Nanobody designs against a Ralstonia aspartic protease

The target was an aspartic protease from Ralstonia, possibly a single domain of it: MKITKITGKKSFLFAVATAGMLIAGYASAQQSVELTGKNLTANCVRFYVNGNQDVKPGDTRLLGTVKSKQTFMGSIFKSRTCGGAAIQNFWYTTNTAAKQTWNPPYAAKN

The starting nanobody, numbered sequentially along the chain, was: QVQLVESGGGLVQAGGSLRLSCTASGRTDGIYYMAWFRQAPGKEREFLATVFWRRGRTYYMDSVKGRFTISRDKGKNTVYLQMDSLKPEDTAVYYCTAQLNRGRGKLYWGQGTQVTVSS

In silico complex, binder last:
């Protein structure tokens, strides 16, 4: 018979549980998720995700694997190429969906 | 309208620190956020960090997280970038940007300040 009572097996299991593992695998840690950028605007868009990733008007690009619950920035450019200075910045915070798509729906005024 | 002026750039040895400032002047009501970008020679301008103006929430690119700190002084309409543990690859022109009107306003850019990190 093990030290079941004193081990606070429950408490030992909590500590060992690999609580870190279960938590990491279950809910408490950021997960790896797949992020796709879909440019529905008439302007070139740069996603600052895993480096600079430019997406022409109407195109879709897999931006890669990132962590859930992380906030990223993107920029919209006046031209159909991402030349010159950006005219608008925008934000996205990843959720826990294994695959998700970021649509920057609105071009800047100006 | 709005003018942004960066300052505090210069030459520094690797491992050193610099503090950049960017002050907004003109019609600065309704600043929504200010942010720092940089452009190294031959490379495209890259985002580094942002601070939202009202509440001070910050976001950093992973490449600078832990080494660079963005902060603001609302009374002076100034954003700062504290850069620590500088590396030669941090050599670039550093630009600040600001957007007003809850992100619906014009996006303003400064003229930039040079940071050179010698090895």
């Amino acid at each position: 018979m093990k030290i079941t009572k004193i081990t606070g097996k429950k408490s030992f299991l909590f500590a060992v549980a690999t609580a870190g593992m279960l938590i990491a695998g279950y809910a408490s840690a950021q997960q790896s998720v797949e992020l796709t950028g879909k440019n529905l605007t008439a302007n070139c868009v740069r996603f600052y995700v895993n480096g600079n990733q430019d997406v022409k008007p109407g195109d879709t690009r897999l931006l890669g694997t990132v962590k859930s619950k992380q906030t990223f920035m993107g920029s919209i450019f006046k031209s159909r190429t991402c030349g010159g200075a950006a005219i608008q910045n925008f934000w996205y915070t990843t959720n826990t969906a294994a695959k998700q798509t970021w649509n920057p729906p609105y071009a800047a005024k100006n | 309208q709005v003018q942004l002026v960066e300052s505090g750039g210069g030459l520094v040895q690797a491992g050193g620190s610099l503090r950049l400032s960017c002050t907004a002047s003109g019609r600065t009501d309704g600043i929504y956020y200010m942010a720092w970008f940089r452009q190294a020679p031959g490379k495209e301008r890259e985002f580094l960090a942002t601070v939202f103006w009202r509440r001070g929430r910050t976001y950093y690119m992973d490449s600078v997280k832990g080494r660079f700190t963005i902060s603001r002084d609302k009374g002076k309409n100034t954003v700062y970038l504290q850069m620590d543990s500088l590396k030669p690859e941090d050599t670039a022109v550093y630009y600040c940007t600001a957007q007003l009107n809850r992100g619906r306003g014009k996006l303003y850019w400064g003229q930039g300040t040079q940071v050179t990190v010698s090895s």

All structures and effects on binding were computed, not measured.

Trial 1 swapped the binder's tyrosine 33 to threonine in CDR1 and phenylalanine 52 to methionine in CDR2. Tyr33 had hydrogen-bonded to target Asn89, and Phe52 had rested against target Trp91. Predicted affinity fell, so the starting design was kept. No reliable pose emerged, perhaps because one or both rings had helped seat the binder.

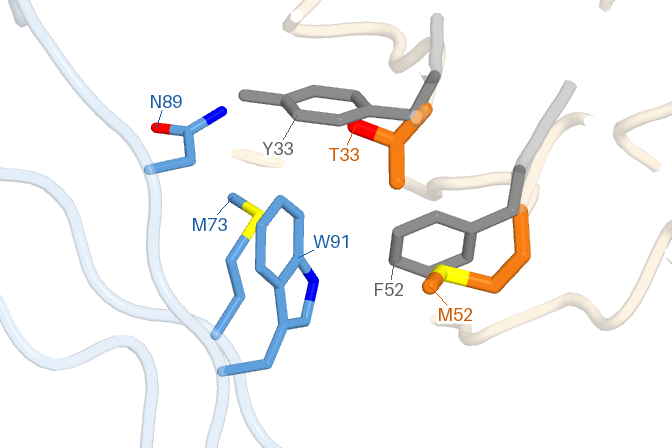
Tyrosine 33 to threonine and phenylalanine 52 to methionine, with old side chains gray, new ones orange, and target Met73, Asn89 and Trp91 blue. Here and below, any dashes link polar atoms that lie close in one sampled model; the discussion ignores those that don't recur across predictions.

Trial 2 swapped threonine 50 to isoleucine in CDR2 and leucine 107 to aspartate in CDR3. Thr50 had touched target Trp91, and Leu107 target Ala86, Ile87 and Gln88. The variant was predicted to bind more tightly and became the best design so far, the base for further swaps. In a shifted pose, Ile50 grazed target Thr71 and Met73, while Asp107 lay against Gln88 and Asn89 and hydrogen-bonded to the Asn89 backbone. Binder Tyr32 and Phe52 gained packing, though Tyr33 and Trp109 lost hydrogen bonds. A short carboxylate may suit this strand's exposed backbone, but neither swap was tested alone.

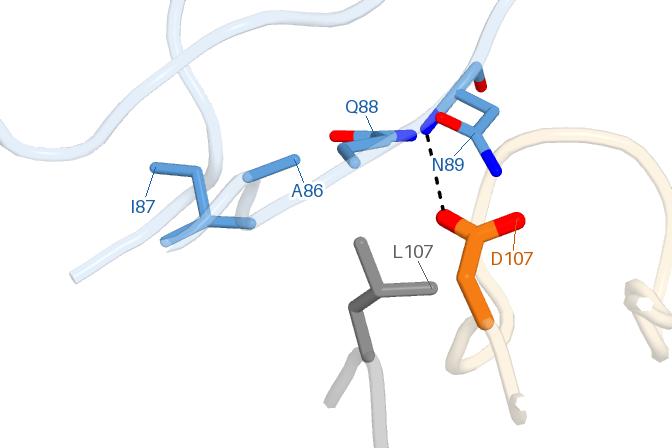
Leucine 107 to aspartate, beside target Ala86 through Asn89.

Trial 3 combined isoleucine 50 to valine with three CDR3 swaps: glycine 103 to alanine, arginine 104 to serine and aspartate 107 to tryptophan. Only Asp107 had made substantial contact, with target Gln88 and Asn89. Predicted affinity fell sharply. The binder could not be placed reliably, possibly for lack of the aspartate's hydrogen bond.

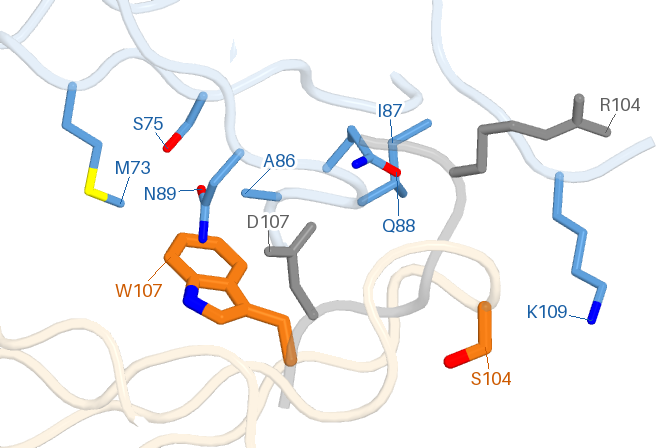
Aspartate 107 to tryptophan and arginine 104 to serine, with target Ala86 through Asn89 and Lys109.

Trial 4 swapped arginine 57 to serine in CDR2 and aspartate 107 to glutamate. Arg57 had no lasting partner, whereas Asp107 had bonded to target Asn89. The pair was computed to be highly unfavorable and left the pose uncertain. Glutamate keeps the charge, so its extra length may have mattered, although the loss of Arg57 could also have contributed.

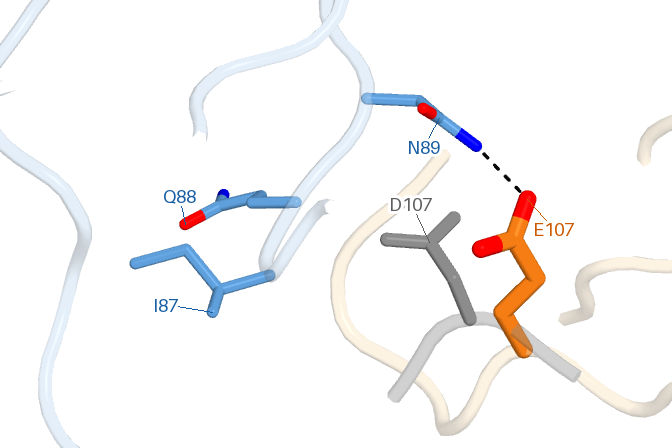
Aspartate 107 to glutamate, near target Ile87, Gln88 and Asn89.

Trial 5 changed isoleucine 50 to histidine and tyrosine 59 to glutamine, both in CDR2. Ile50 had brushed target Thr71 and Met73, and Tyr59 had covered Gln70 and Thr71. By the model, this variant was much less likely to bind. It found no settled position, and the more polar side chains may have packed poorly on this patch.

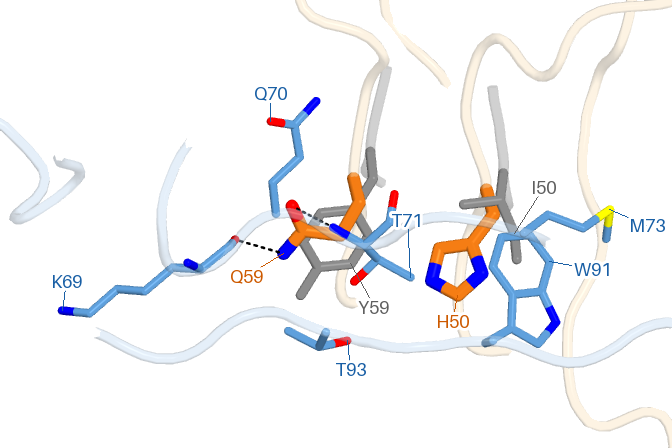
Tyrosine 59 to glutamine and isoleucine 50 to histidine, with target Gln70, Thr71 and Met73.

Trial 6 swapped phenylalanine 52 to lysine and tyrosine 59 to asparagine. Together the rings had spanned target Gln70, Thr71 and Trp91. The modelled interface deteriorated badly. No dependable pose remained, plausibly because two broad packing surfaces had gone at once.

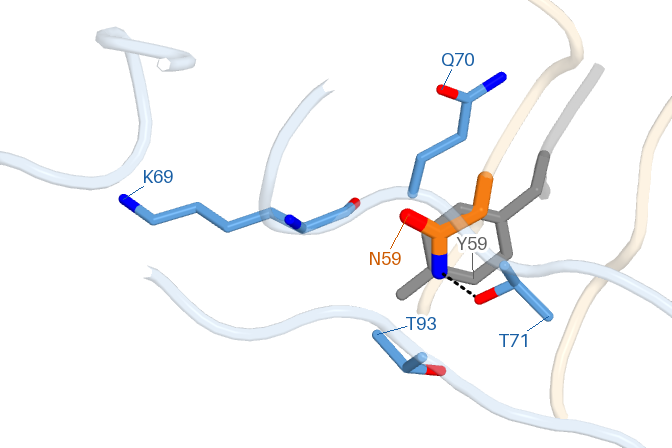
Tyrosine 59 to asparagine, near target Lys69, Gln70 and Thr71.

Trial 7 swapped tyrosine 32 to threonine in CDR1 and phenylalanine 52 to tyrosine. Both old rings had touched target Trp91, and Phe52 also Thr71. Predicted affinity fell steeply, and the binder's placement became unclear. The threonine may have been too short, or the added hydroxyl at 52 hard to accommodate.

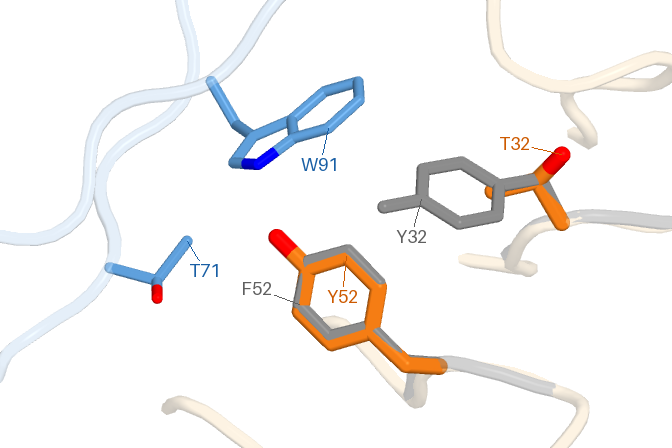
Phenylalanine 52 to tyrosine and tyrosine 32 to threonine, overlaid on the earlier pose beside target Thr71 and Trp91.

Trial 8 paired tyrosine 59 to asparagine with arginine 104 to phenylalanine. Tyr59 had lain against target Gln70 and Thr71, while Arg104 had no regular contact. The variant was predicted to bind far more weakly and lacked a credible pose. As in trials 5 and 6, a smaller polar residue at 59 was a possible cause.

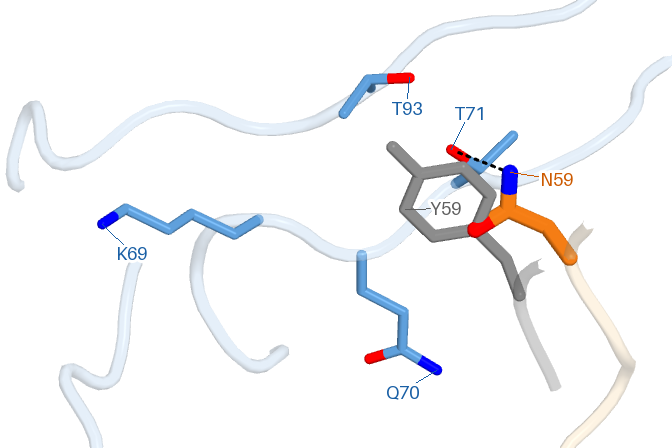
Tyrosine 59 to asparagine, with target Gln70, Thr71 and Thr93.

Trial 9 swapped glutamine 99 to threonine and aspartate 107 to tyrosine. Both CDR3 residues had hydrogen-bonded to the backbone of target Asn89. Predicted affinity was about unchanged, and the trial 2 design stayed. Thr99 lost contact, but Tyr107 bonded to the target backbone at Ala86, Ile87 and Gln88 and leaned on the latter two. These bonds may have offset the lost ones, suggesting that charge at 107 was not essential.

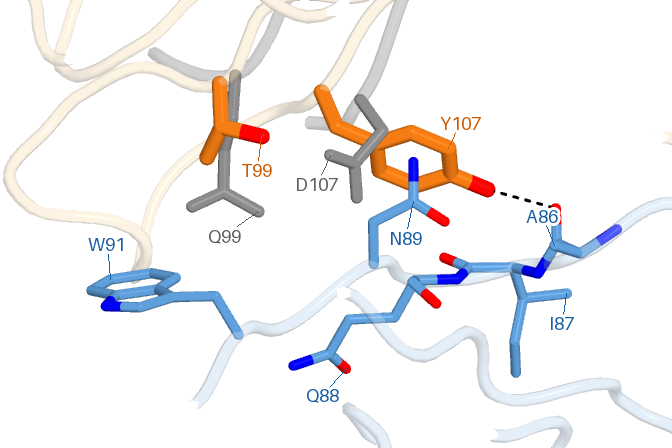
Aspartate 107 to tyrosine and glutamine 99 to threonine, along target Ala86 through Asn89.

Trial 10 swapped tyrosine 32 to arginine and, in CDR3, glycine 105 to asparagine. Tyr32 had touched target Trp91, and Gly105 had no stable partner. Predicted affinity rose sharply, making this the best design so far. Arg32 also lay against Trp91, and Asn105 made no consistent contact, so the contacts did not explain the gain. A cation–π attraction or a stiffer loop was conceivable.

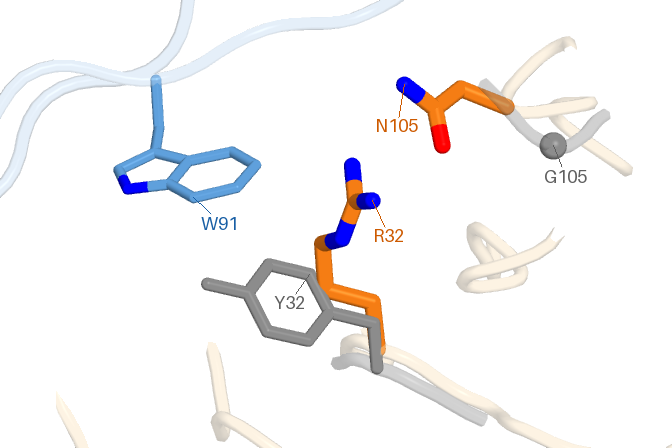
Tyrosine 32 to arginine and glycine 105 to asparagine, with target Trp91.

Trial 11 changed arginine 32 to lysine, phenylalanine 52 to asparagine, tyrosine 59 to lysine and aspartate 107 to asparagine. The old residues had engaged target Gln70, Thr71, Asn89 and Trp91. The set was computed to be very unfavorable. No trustworthy pose survived, probably because several contacts were disturbed together.

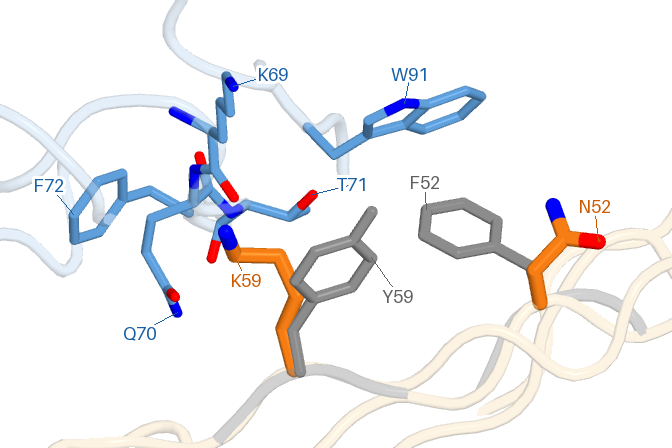
Tyrosine 59 to lysine and phenylalanine 52 to asparagine, overlaid on the earlier pose near target Gln70, Thr71 and Trp91.

Trial 12 swapped phenylalanine 52 to isoleucine and tyrosine 59 to phenylalanine. Phe52 had bridged target Thr71 and Trp91, and Tyr59 had met Gln70 and Thr71. The modelled interface deteriorated greatly. Phe59 kept both partners, while Ile52 reached only Trp91. Reduced packing at 52 or the missing hydroxyl at 59 could have been responsible.

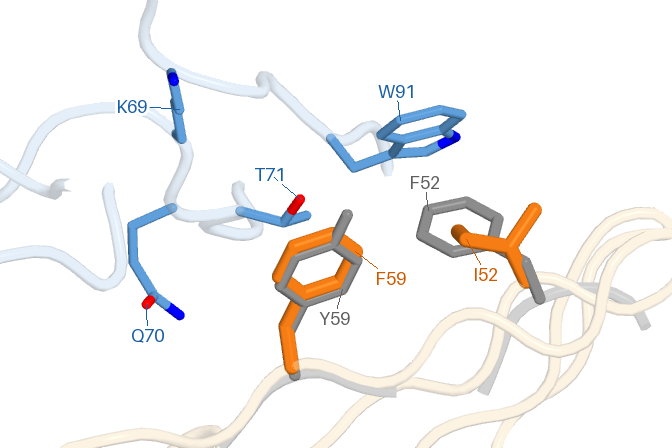
Tyrosine 59 to phenylalanine and phenylalanine 52 to isoleucine, beside target Gln70, Thr71 and Trp91.

Trial 13 combined arginine 32 to leucine, phenylalanine 52 to tryptophan, tyrosine 59 to glutamine and threonine 97 to methionine. The first three had covered target Gln70, Thr71 and Trp91, while Thr97 in CDR3 had skimmed Asn89. Binding became far less likely, by the model. With the pose unresolved, crowding by the larger residues at 52 and 97 was only a guess.

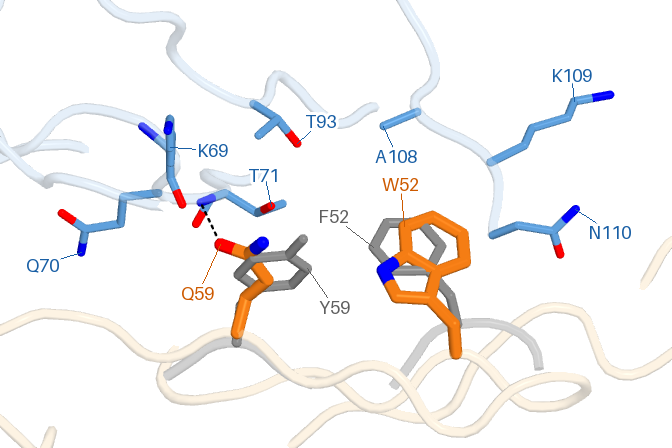
Tyrosine 59 to glutamine and phenylalanine 52 to tryptophan, with target Gln70, Thr71 and Ala108 through Asn110.

Trial 14 swapped arginine 32 to proline, phenylalanine 52 to isoleucine, tyrosine 59 to phenylalanine and threonine 97 to isoleucine, involving the same target partners. Predicted affinity fell heavily, and no clear pose formed. The pair from trial 12 may have been enough to cause this.

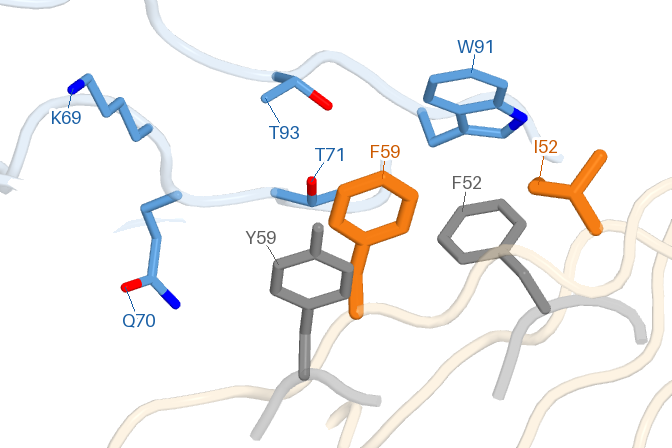
Tyrosine 59 to phenylalanine and phenylalanine 52 to isoleucine, near target Thr71, Trp91 and Thr93.

Trial 15 swapped arginine 32 to asparagine and aspartate 107 to glutamate, which had contacted target Trp91 and Asn89 respectively. The variant was predicted to bind much more weakly. Asn32 hardly reached Trp91, and Glu107 bonded to Asn89 but no longer to its backbone. Side-chain length may have mattered at either site.

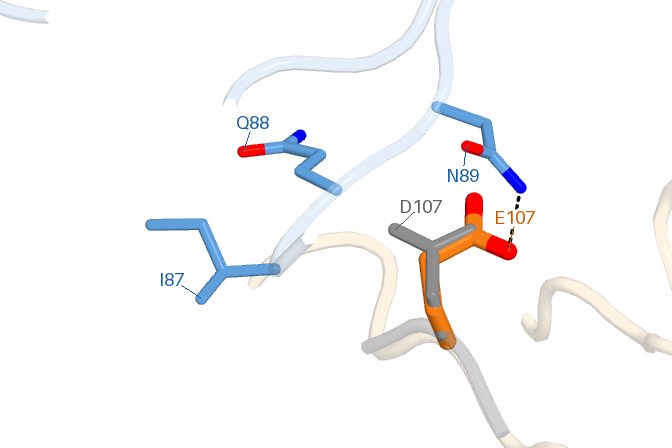
Aspartate 107 to glutamate, beside target Ile87, Gln88 and Asn89.

Trial 16 restored two starting residues, swapping arginine 32 to tyrosine and aspartate 107 to leucine at those same Trp91 and Asn89 contacts. This was computed to be strongly unfavorable. Tyr32 still met target Trp91, but Leu107 lay on Ile87 and Gln88 without a hydrogen bond. The pose shifted, separating binder Phe52 from target Thr71 and partly undoing trial 2, which suggested that Asp107 helped set the binder's orientation.

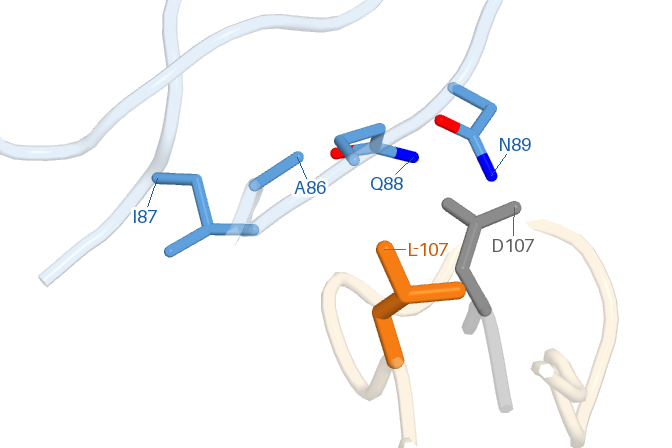
Aspartate 107 to leucine, along target Ala86 through Asn89.

Trial 17 swapped isoleucine 50 to threonine, threonine 58 to lysine and tyrosine 59 to valine in CDR2, plus lysine 106 to valine in CDR3. Ile50 had grazed target Met73, Tyr59 had covered Gln70 and Thr71, and the other two had no persistent partners. The modelled interface improved, and this became the best design so far. The pose moved, bringing binder Thr50, Val59 and Phe47 against target Trp91. Val59 also touched target Thr71, to which binder Arg57 now hydrogen-bonded. Lys58 stayed free, and Val106 brushed target Ile87 and Ala108. Compact side chains may have let the binder close around Trp91, though no single swap could be credited.

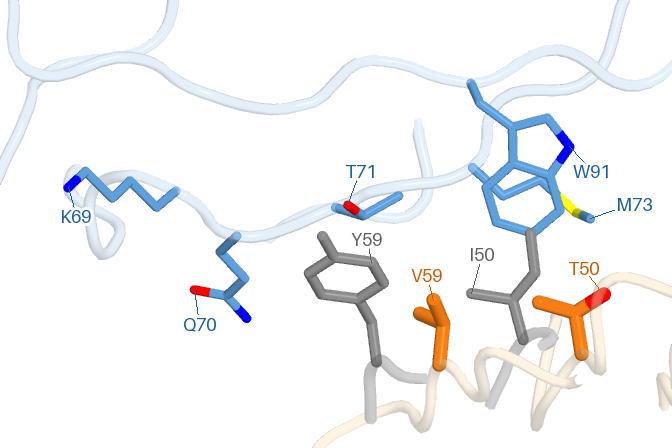
Tyrosine 59 to valine and isoleucine 50 to threonine, with target Thr71, Met73 and Trp91.

Trial 18 swapped threonine 50 to alanine and threonine 97 to tyrosine. Thr50 had rested on target Trp91, and Thr97 had just reached Asn89. Predicted affinity held roughly level, and the swaps were not kept. Ala50 still touched Trp91. Tyr97 packed against Asn89 while binder Asp107 lost contacts with target Ile87 and Asn89, so gain and loss may have cancelled.

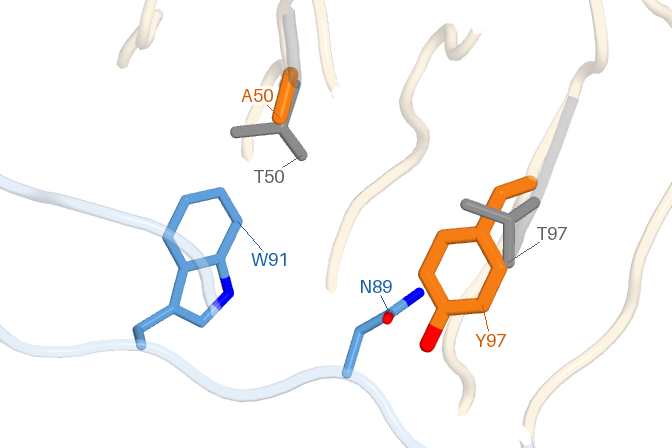
Threonine 50 to alanine and threonine 97 to tyrosine, near target Asn89 and Trp91.

Trial 19 swapped valine 59 to glutamine and aspartate 107 to lysine. Val59 had touched target Thr71 and Trp91, and Asp107 had hydrogen-bonded to Ile87 and Asn89. Predicted affinity fell by a wide margin, with no convincing pose. Lysine's side chain cannot accept hydrogen bonds, and glutamine may have fitted poorly beside Trp91.

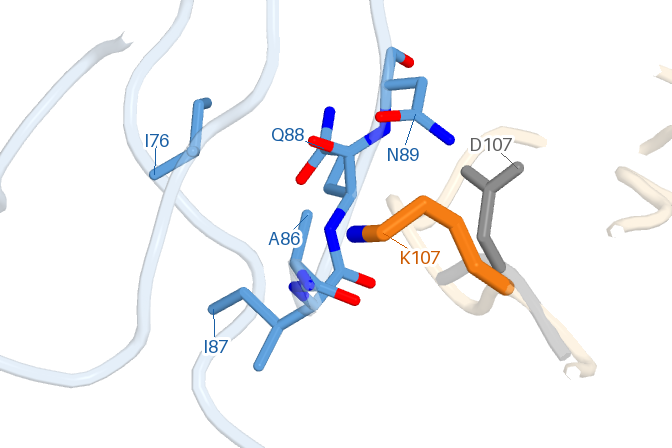
Aspartate 107 to lysine, overlaid on the earlier pose beside target Ala86 through Asn89.

The overall best was the trial 17 design, predicted to bind far more tightly than the start, with a confidently modelled interface. It carried Arg32, Lys58, Val59, Asn105, Val106 and Asp107, with position 50 back at threonine: QVQLVESGGGLVQAGGSLRLSCTASGRTDGIRYMAWFRQAPGKEREFLATVFWRRGRKVYMDSVKGRFTISRDKGKNTVYLQMDSLKPEDTAVYYCTAQLNRGRNVDYWGQGTQVTVSS

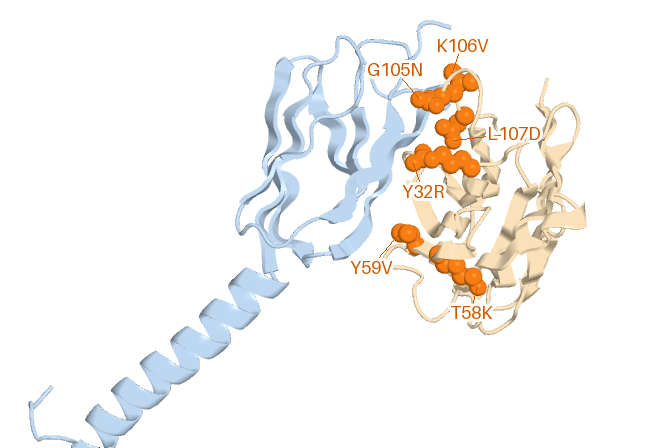
The whole final complex, with the target pale blue, the binder pale orange and side chains that differ from the start as orange spheres.

The predictions favored a binder that surrounded target Trp91, finally with Tyr33, Phe47, Thr50, Phe52 and Val59. Small residues suited position 50, and valine or tyrosine suited 59. In the unedited framework, Phe37 and Phe47 covered target Tyr48 and Met73, and Glu44 formed a salt bridge with target Arg46.

They also favored hydrogen bonds to the target backbone from Ala86 to Asn89, supplied by binder Gln99, Asp107 and Trp109, with Tyr107 tolerated alongside Thr99. Arg32 and Asn105 were worth keeping as a pair, although their role remained unclear. The swaps to avoid were replacements of Phe52, glutamine, asparagine or lysine at 59, and the other residues tried at 107, with the caution that each was tested only alongside other swaps.